# Substitutions in a minibinder against a bacterial glycosyl transferase domain

The target was a bacterial glycosyl transferase family 28 C-terminal domain-containing protein.

Target sequence: MIFVTVGSQMAFDRLIDAVDQWAGETDRTGIFAQIGPSDFQPRHFEWTQELTAVEFREYMSKADVIVAHAGMGTILNAMEMGKPILVMPRRGDLRETRNNHQIATAKRFEERYCLNVAYDEKSLSTKLDELMLLKPSKRIGRQASPELLKRLVNFVDSV

Starting minibinder: MTKEEKEYKEFIKEFKKLAYNFIKKLEKNGIENIELLLDEFEDPLEKLMDKYPKFEKIALEFEDFVEKELMKEIMQ

Every structure and outcome here was computed, and none was measured in an assay.

## The target's R98 loop and the surface around G73

In round 1, predicted binding after F15N, E46M and K47E was worse than that of the parent, the starting design. Binder N15 lost the phenylalanine's contact with target V159. Binder M46 still lay against target R98 but gave up a salt bridge, and binder E47 found no steady partner. Either loss could have mattered.

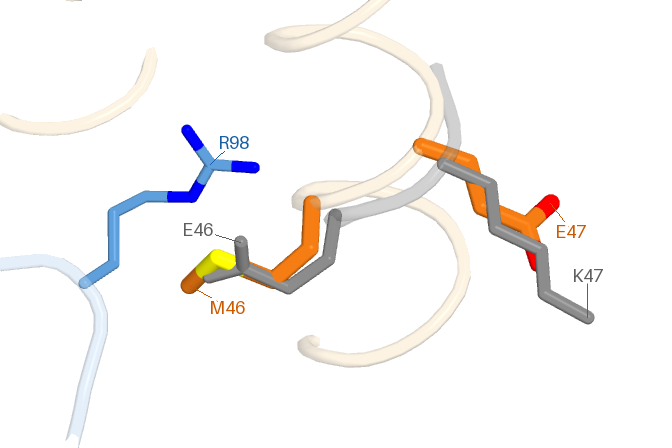
E46M and K47E near target R98, with old side chains gray, new ones orange and target residues blue. These views use one predicted model apiece and draw its polar contacts as dashes; the text follows the consensus of the predictions, so the two can differ.

In round 2, predicted affinity for the E35Y and K47E variant went down. Binder E35 had hydrogen-bonded to the side chain and backbone of target T74. The tyrosine instead bonded to the backbone of target A53 and reached N77, possibly a poor trade, while binder E47 only grazed target R98.

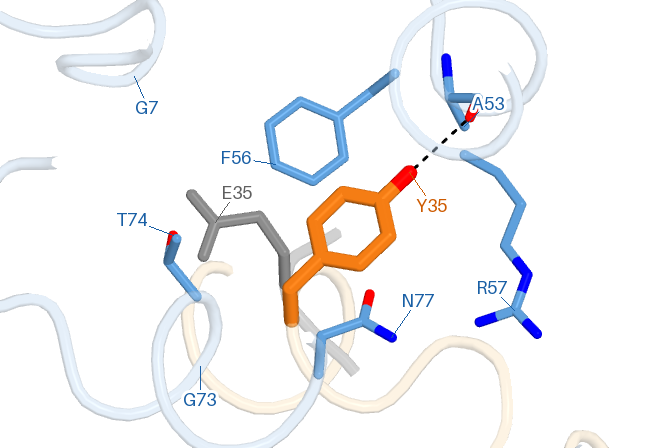
E35Y among target A53, F56, G73, T74 and N77.

Round 3 applied E32K, E35W and E67Y, yielding a looser predicted binder. The charge reversal removed a salt bridge to target R57, and binder Y67 lost one to target R108. Binder W35 spread across target A53, F56 and R57 but dropped the T74 hydrogen bonds. Extra aromatic surface apparently did not repay the polar losses.

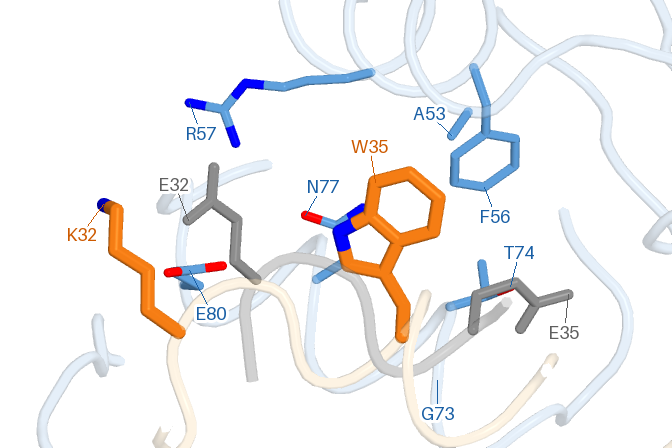
E35W and E32K with target F56, R57, T74, N77 and E80.

## The target's C-terminal helix and the G73 surface

In round 4, A19L, Y20Q and I23V appeared to impair modelled binding. Binder L19 added target F155 to its V156 contact, but binder Q20 lost the hydrogen bond to target D157, and the shorter binder V23 no longer reached target V153.

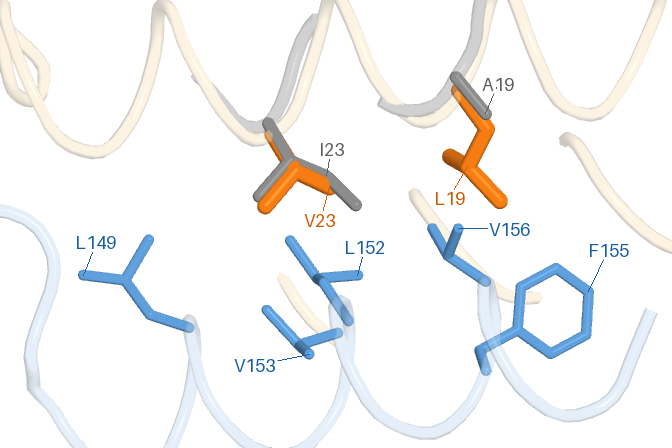
I23V and A19L beside target L152, V153, F155 and V156.

In round 5, predicted binding after E35L and F65W was far worse than the parent's. The variant could not be placed reliably, so its contacts were unknown. Leucine could not have kept the glutamate's hydrogen bonds to target T74, and tryptophan may have crowded the site of binder F65 against target R151, L152 and F155.

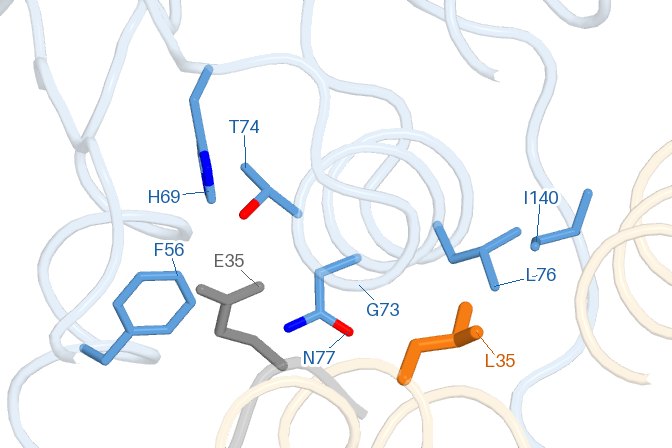
E35L, overlaid on the parent's pose, near target F56, G73 and T74.

In round 6, predicted affinity for the Y20K, L26V and N33A variant fell sharply, and its position was uncertain. In the parent, binder Y20 had met target V156 and D157, and binder L26 had covered target A144 and L149, while binder N33 made only glancing contact. Thinner hydrophobic packing was a plausible cause.

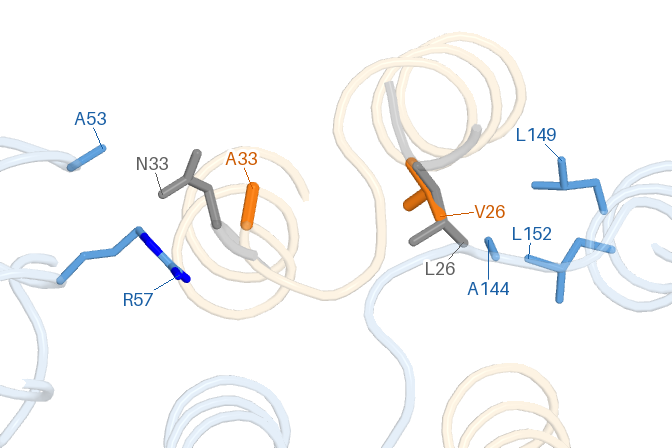
L26V and N33A with target R57, A144 and L149.

Round 7 applied A19L, E35Y and K47E, yielding a much tighter predicted binder that became the parent. The binder settled into a shifted pose. Its Y35 lay across target G73, L76 and N77 and hydrogen-bonded to E80, replacing the glutamate's bonds to T74. Binder E47 formed a salt bridge with target R98, where lysine had made no steady contact, and binder L19 touched target V156, as alanine had.

Only A19L separated this variant from that of round 2, so the leucine made the difference in this background, perhaps by favoring a pose that suited the other two substitutions. It had not been enough alongside Y20Q and I23V in round 4.

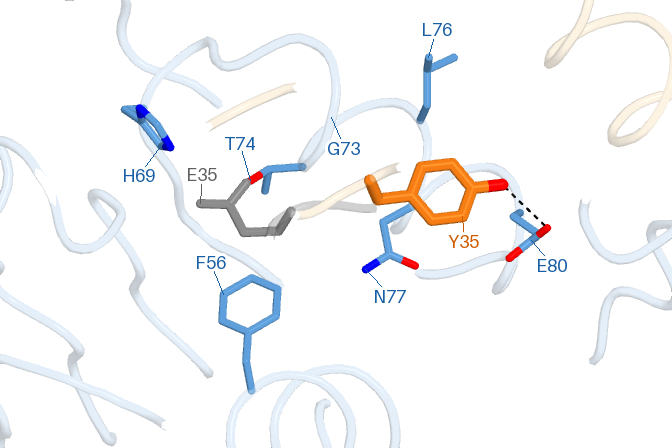
E35Y among target G73, T74, L76, N77 and E80.

## Binder helices 2 and 3

In round 8, I34M and E63Q appeared to weaken predicted binding relative to the new parent. Binder M34 rested on target L148, which isoleucine had only brushed, but binder Q63 lost the glutamate's hydrogen bond to target H101. The bond from binder E42 to target Q102 also went, so polar losses may have outweighed the added packing.

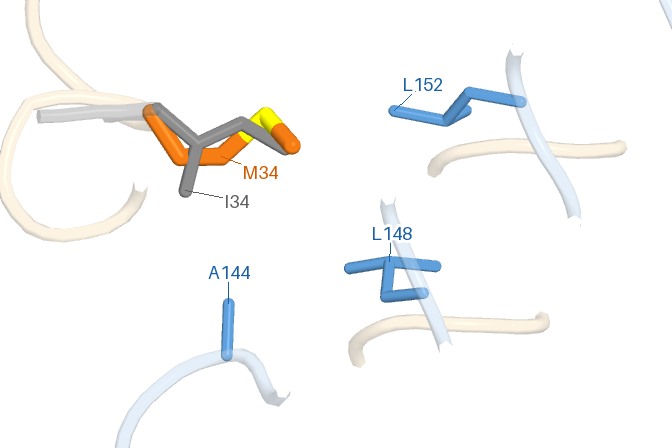
I34M near target A144, L148 and L152.

In round 9, computed binding after E46H and M71W was far worse than the parent's, and no dependable arrangement emerged. Binder E46 had hydrogen-bonded to target T97, and binder M71 had nestled among target L76, M79 and Y113. A rigid indole may not have fitted where flexible methionine did, though the histidine could also have contributed.

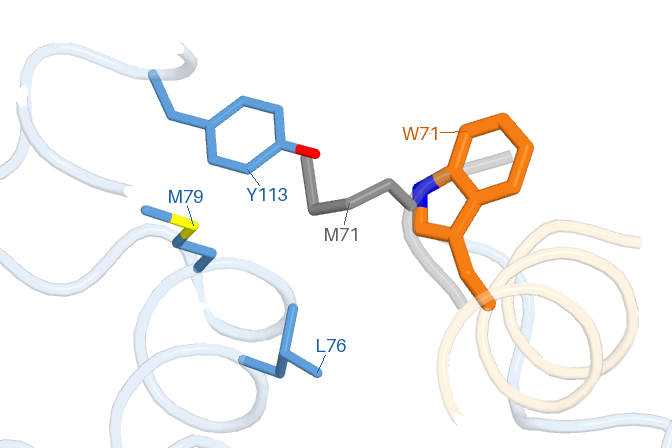
M71W, overlaid on the parent's pose, with target L76, M79 and Y113.

In round 10, predicted affinity for the E63S and F65V variant dropped steeply. Binder S63 touched target M72 but lacked the hydrogen bond to H101. Binder F65 had spanned target R151, L152 and F155, whereas the small, branched valine reached only F155.

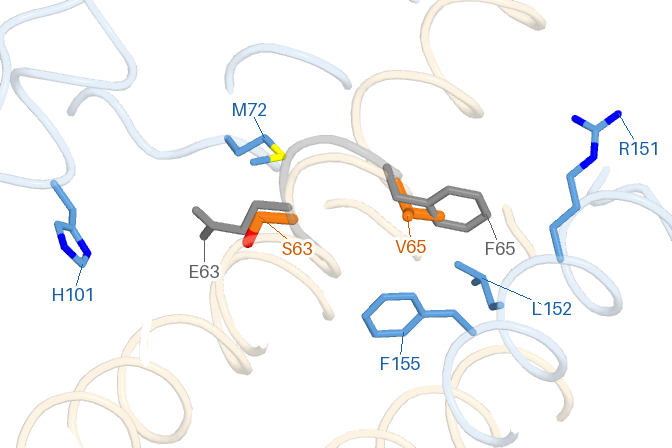
F65V and E63S with target M72, H101, R151, L152 and F155.

Round 11 applied D39L and M71V, yielding a much looser predicted binder. Binder D39 had hydrogen-bonded to the backbone of target G73 and T74 and to the T74 side chain, near a helix start where exposed amides suit a carboxylate. Leucine offered only a nonpolar contact with target F56. Binder V71 kept target M79 and Y113 but lost L76.

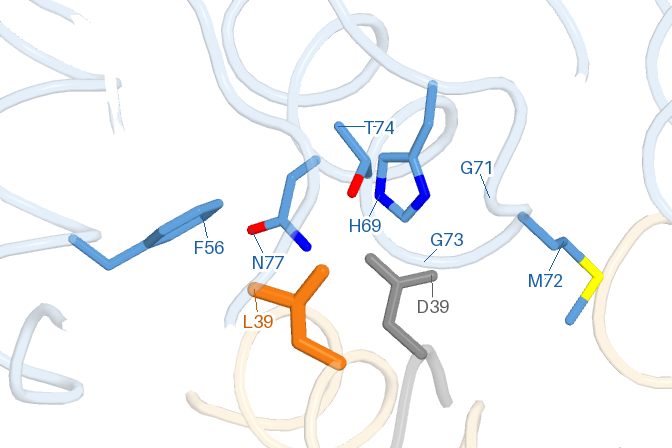
D39L near target F56, G71, G73 and T74.

In round 12, E63Q and F65I appeared to impair modelled binding severely. As in round 10, the hydrogen bond to target H101 vanished, and binder position 65 kept only target F155. The drop exceeded that of round 8, which also included E63Q, suggesting that the aromatic ring mattered.

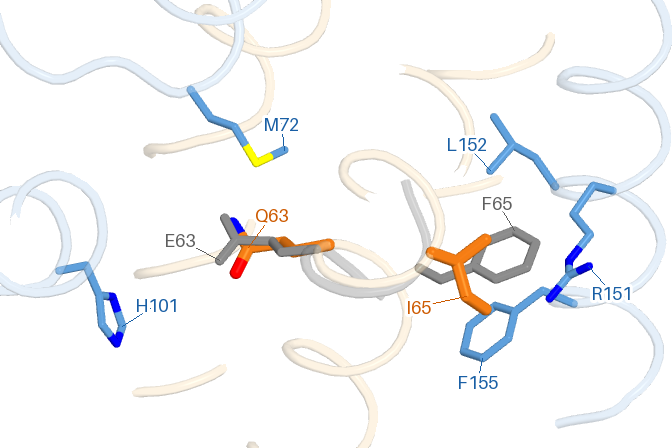
F65I and E63Q with target M72, H101, R151, L152 and F155.

## Contacts across the three binder helices

In round 13, predicted binding after L19F and I74V was far worse than the parent's. Binder F19 extended onto target L152 and V153, and binder V74 left target E80 for I140 and a backbone hydrogen bond with G141. Meanwhile, binder K16 lost target V159 and binder Y20 lost target V156, so the new contacts may have come from unseating binder helix 1.

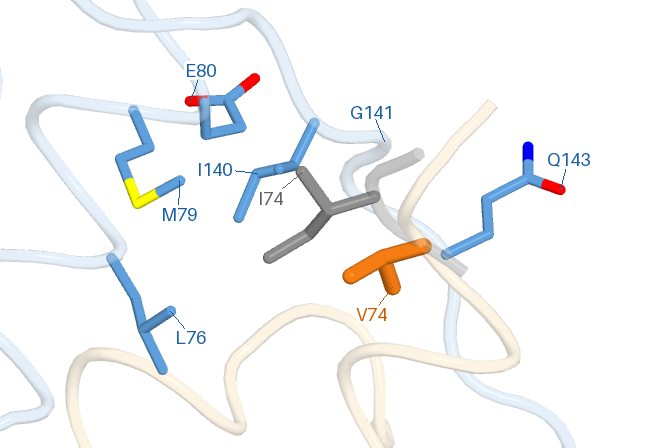
I74V with target E80, I140 and G141.

In round 14, predicted affinity for the L38P and D50E variant went far down, and the binder moved. Binder P38 kept target G73 but lost M72, while binder E50 exchanged a hydrogen bond to target N99 for a salt bridge with R98. Proline, lacking an amide hydrogen, may have distorted binder helix 2.

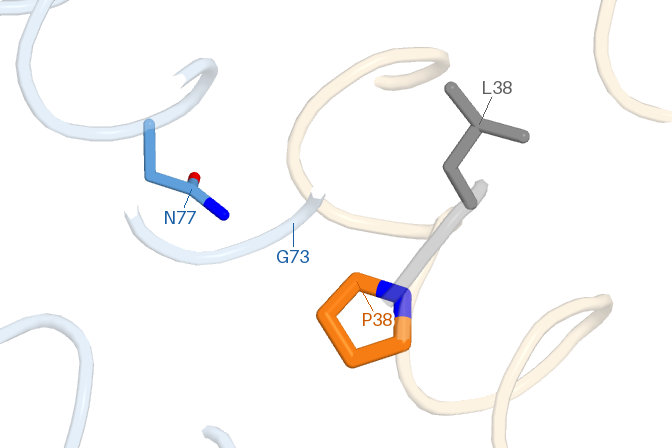
L38P near target G73 and N77, with the parent overlaid on the new pose.

Round 15 applied F15D, E40K and E42Q, yielding a much weaker predicted binder in an altered pose. None of the new side chains held a steady target contact. Binder F15 had covered target V159, and binder E42 had met target H101 and hydrogen-bonded to Q102, whereas binder E40 had only skimmed target Q9. A less acidic binder helix 2 may also have been less suited to nearby target R98.

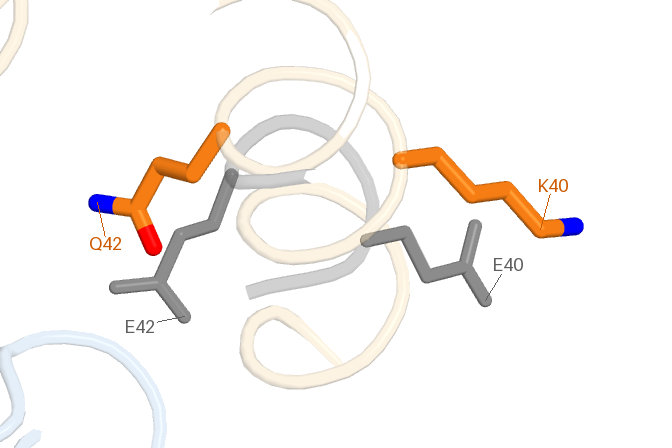
E42Q and E40K, with the parent overlaid on the new pose and no target residue close enough to draw.

In round 16, Y20F and F62Y appeared to damage predicted binding greatly, leaving the complex poorly defined. One substitution removed the hydroxyl available to bond with target D157. The other added a hydroxyl to a ring lying against target F155, where burying a polar group may have been costly.

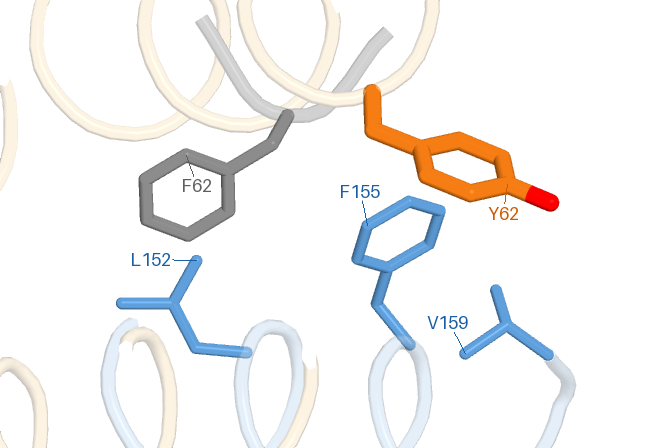
F62Y near target L152, F155 and V159.

In round 17, computed binding after Y35H and I74M was far below the parent's, with no trustworthy geometry to explain it. Both original residues had touched target E80. Histidine was perhaps too short to reproduce the tyrosine's hydrogen bond there while covering target G73, L76 and N77.

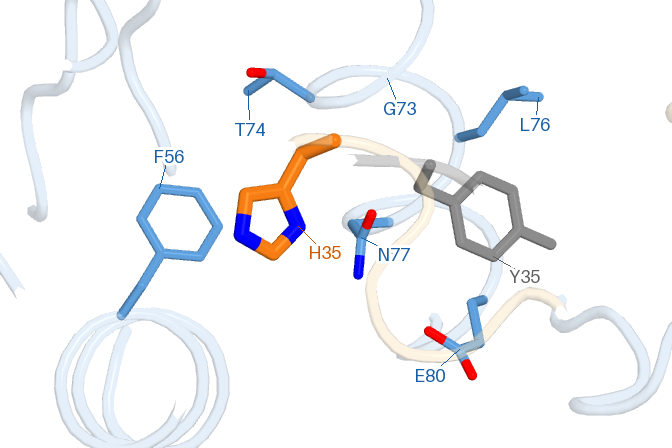
Y35H among target G73, L76, N77 and E80.

In round 18, predicted affinity for the F62V and E63A variant fell heavily, and the binder's placement was again unresolved. The substitutions removed a ring that had met target F155 and a carboxylate that had bonded to target H101. Every replacement of binder E63 had accompanied a decline, but none was made alone.

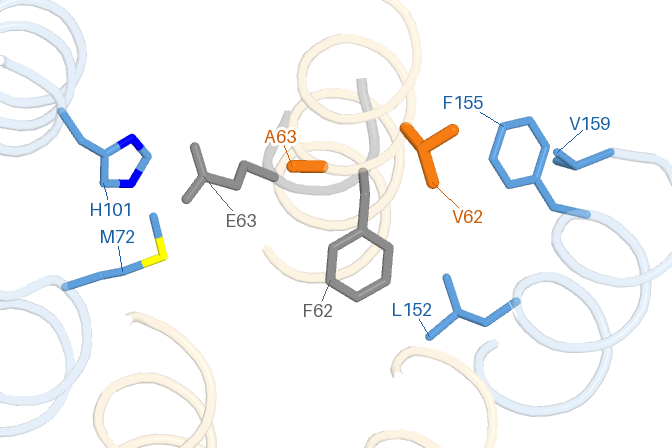
F62V and E63A with target M72, H101, L152 and F155.

Round 19 applied K16H and E46M, yielding a tighter predicted binder, and both were kept. Binder H16 lay against target V156 as well as V159, although the lysine's hydrogen bond to the V159 backbone was gone. Binder M46 gave up the bond to target T97, kept N99 and H101, and added R98. Broader packing at either site may have explained the gain.

E46M had also been part of the decline in round 1. There it came with F15N and cost a salt bridge to target R98, whereas in the shifted pose binder E47 supplied that bridge.

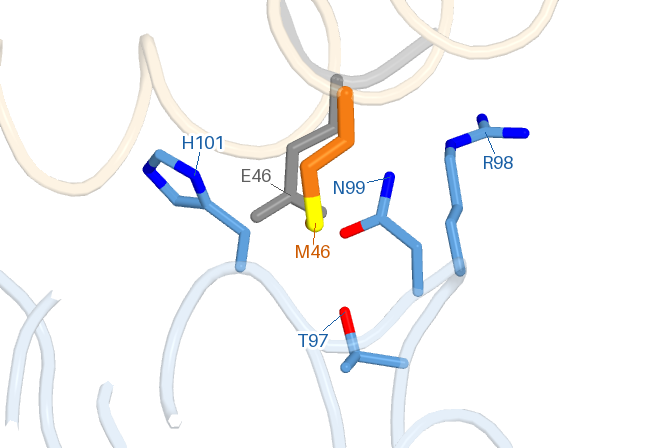
E46M beside target T97, R98, N99 and H101.

## The whole interface

The best design came from round 19. It carried K16H, A19L, E35Y, E46M and K47E, and its predicted binding was far better than the starting design's, with a confidently modelled interface.

Final sequence: MTKEEKEYKEFIKEFHKLLYNFIKKLEKNGIENIYLLLDEFEDPLMELMDKYPKFEKIALEFEDFVEKELMKEIMQ

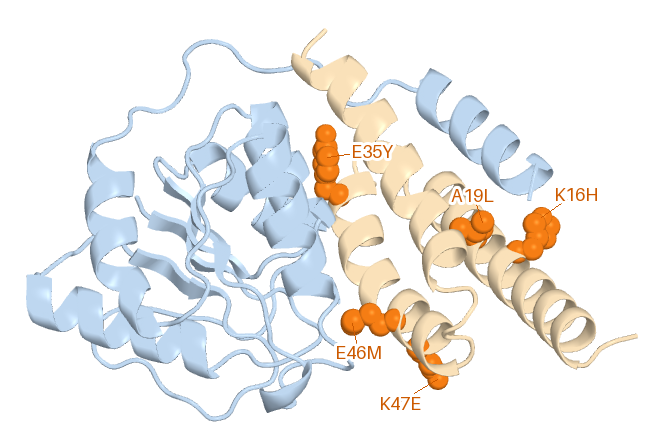
The final complex, with the target pale blue, the binder pale orange and side chains that differ from the start as orange spheres.

Along the target's C-terminal stretch from L148 to V159, the predictions favored a hydrophobic binder face: leucine at 19, aliphatic residues at 23 and 26, and aromatic rings at 15, 20, 62 and 65, with histidine accommodated at 16.

Around the target helix beginning at M72, they favored binder Y35 reaching target E80, binder D39 accepting hydrogen bonds at the helix start, and binder L38 and M71 providing nonpolar packing. Near target R98 to Q102, they favored acidic binder residues at 42, 47 and 63, with methionine at 46 once the arginine had another salt-bridge partner.

The predictions disfavored variants that shrank binder F62 or F65, put proline in helix 2, removed the carboxylate at 39, or replaced M71 with a much larger or smaller residue. Added bulk and new contacts were no guarantee of improvement. Because substitutions came in groups, most of these preferences remained inferences, and the same substitution could accompany a loss or a gain depending on its companions and the pose.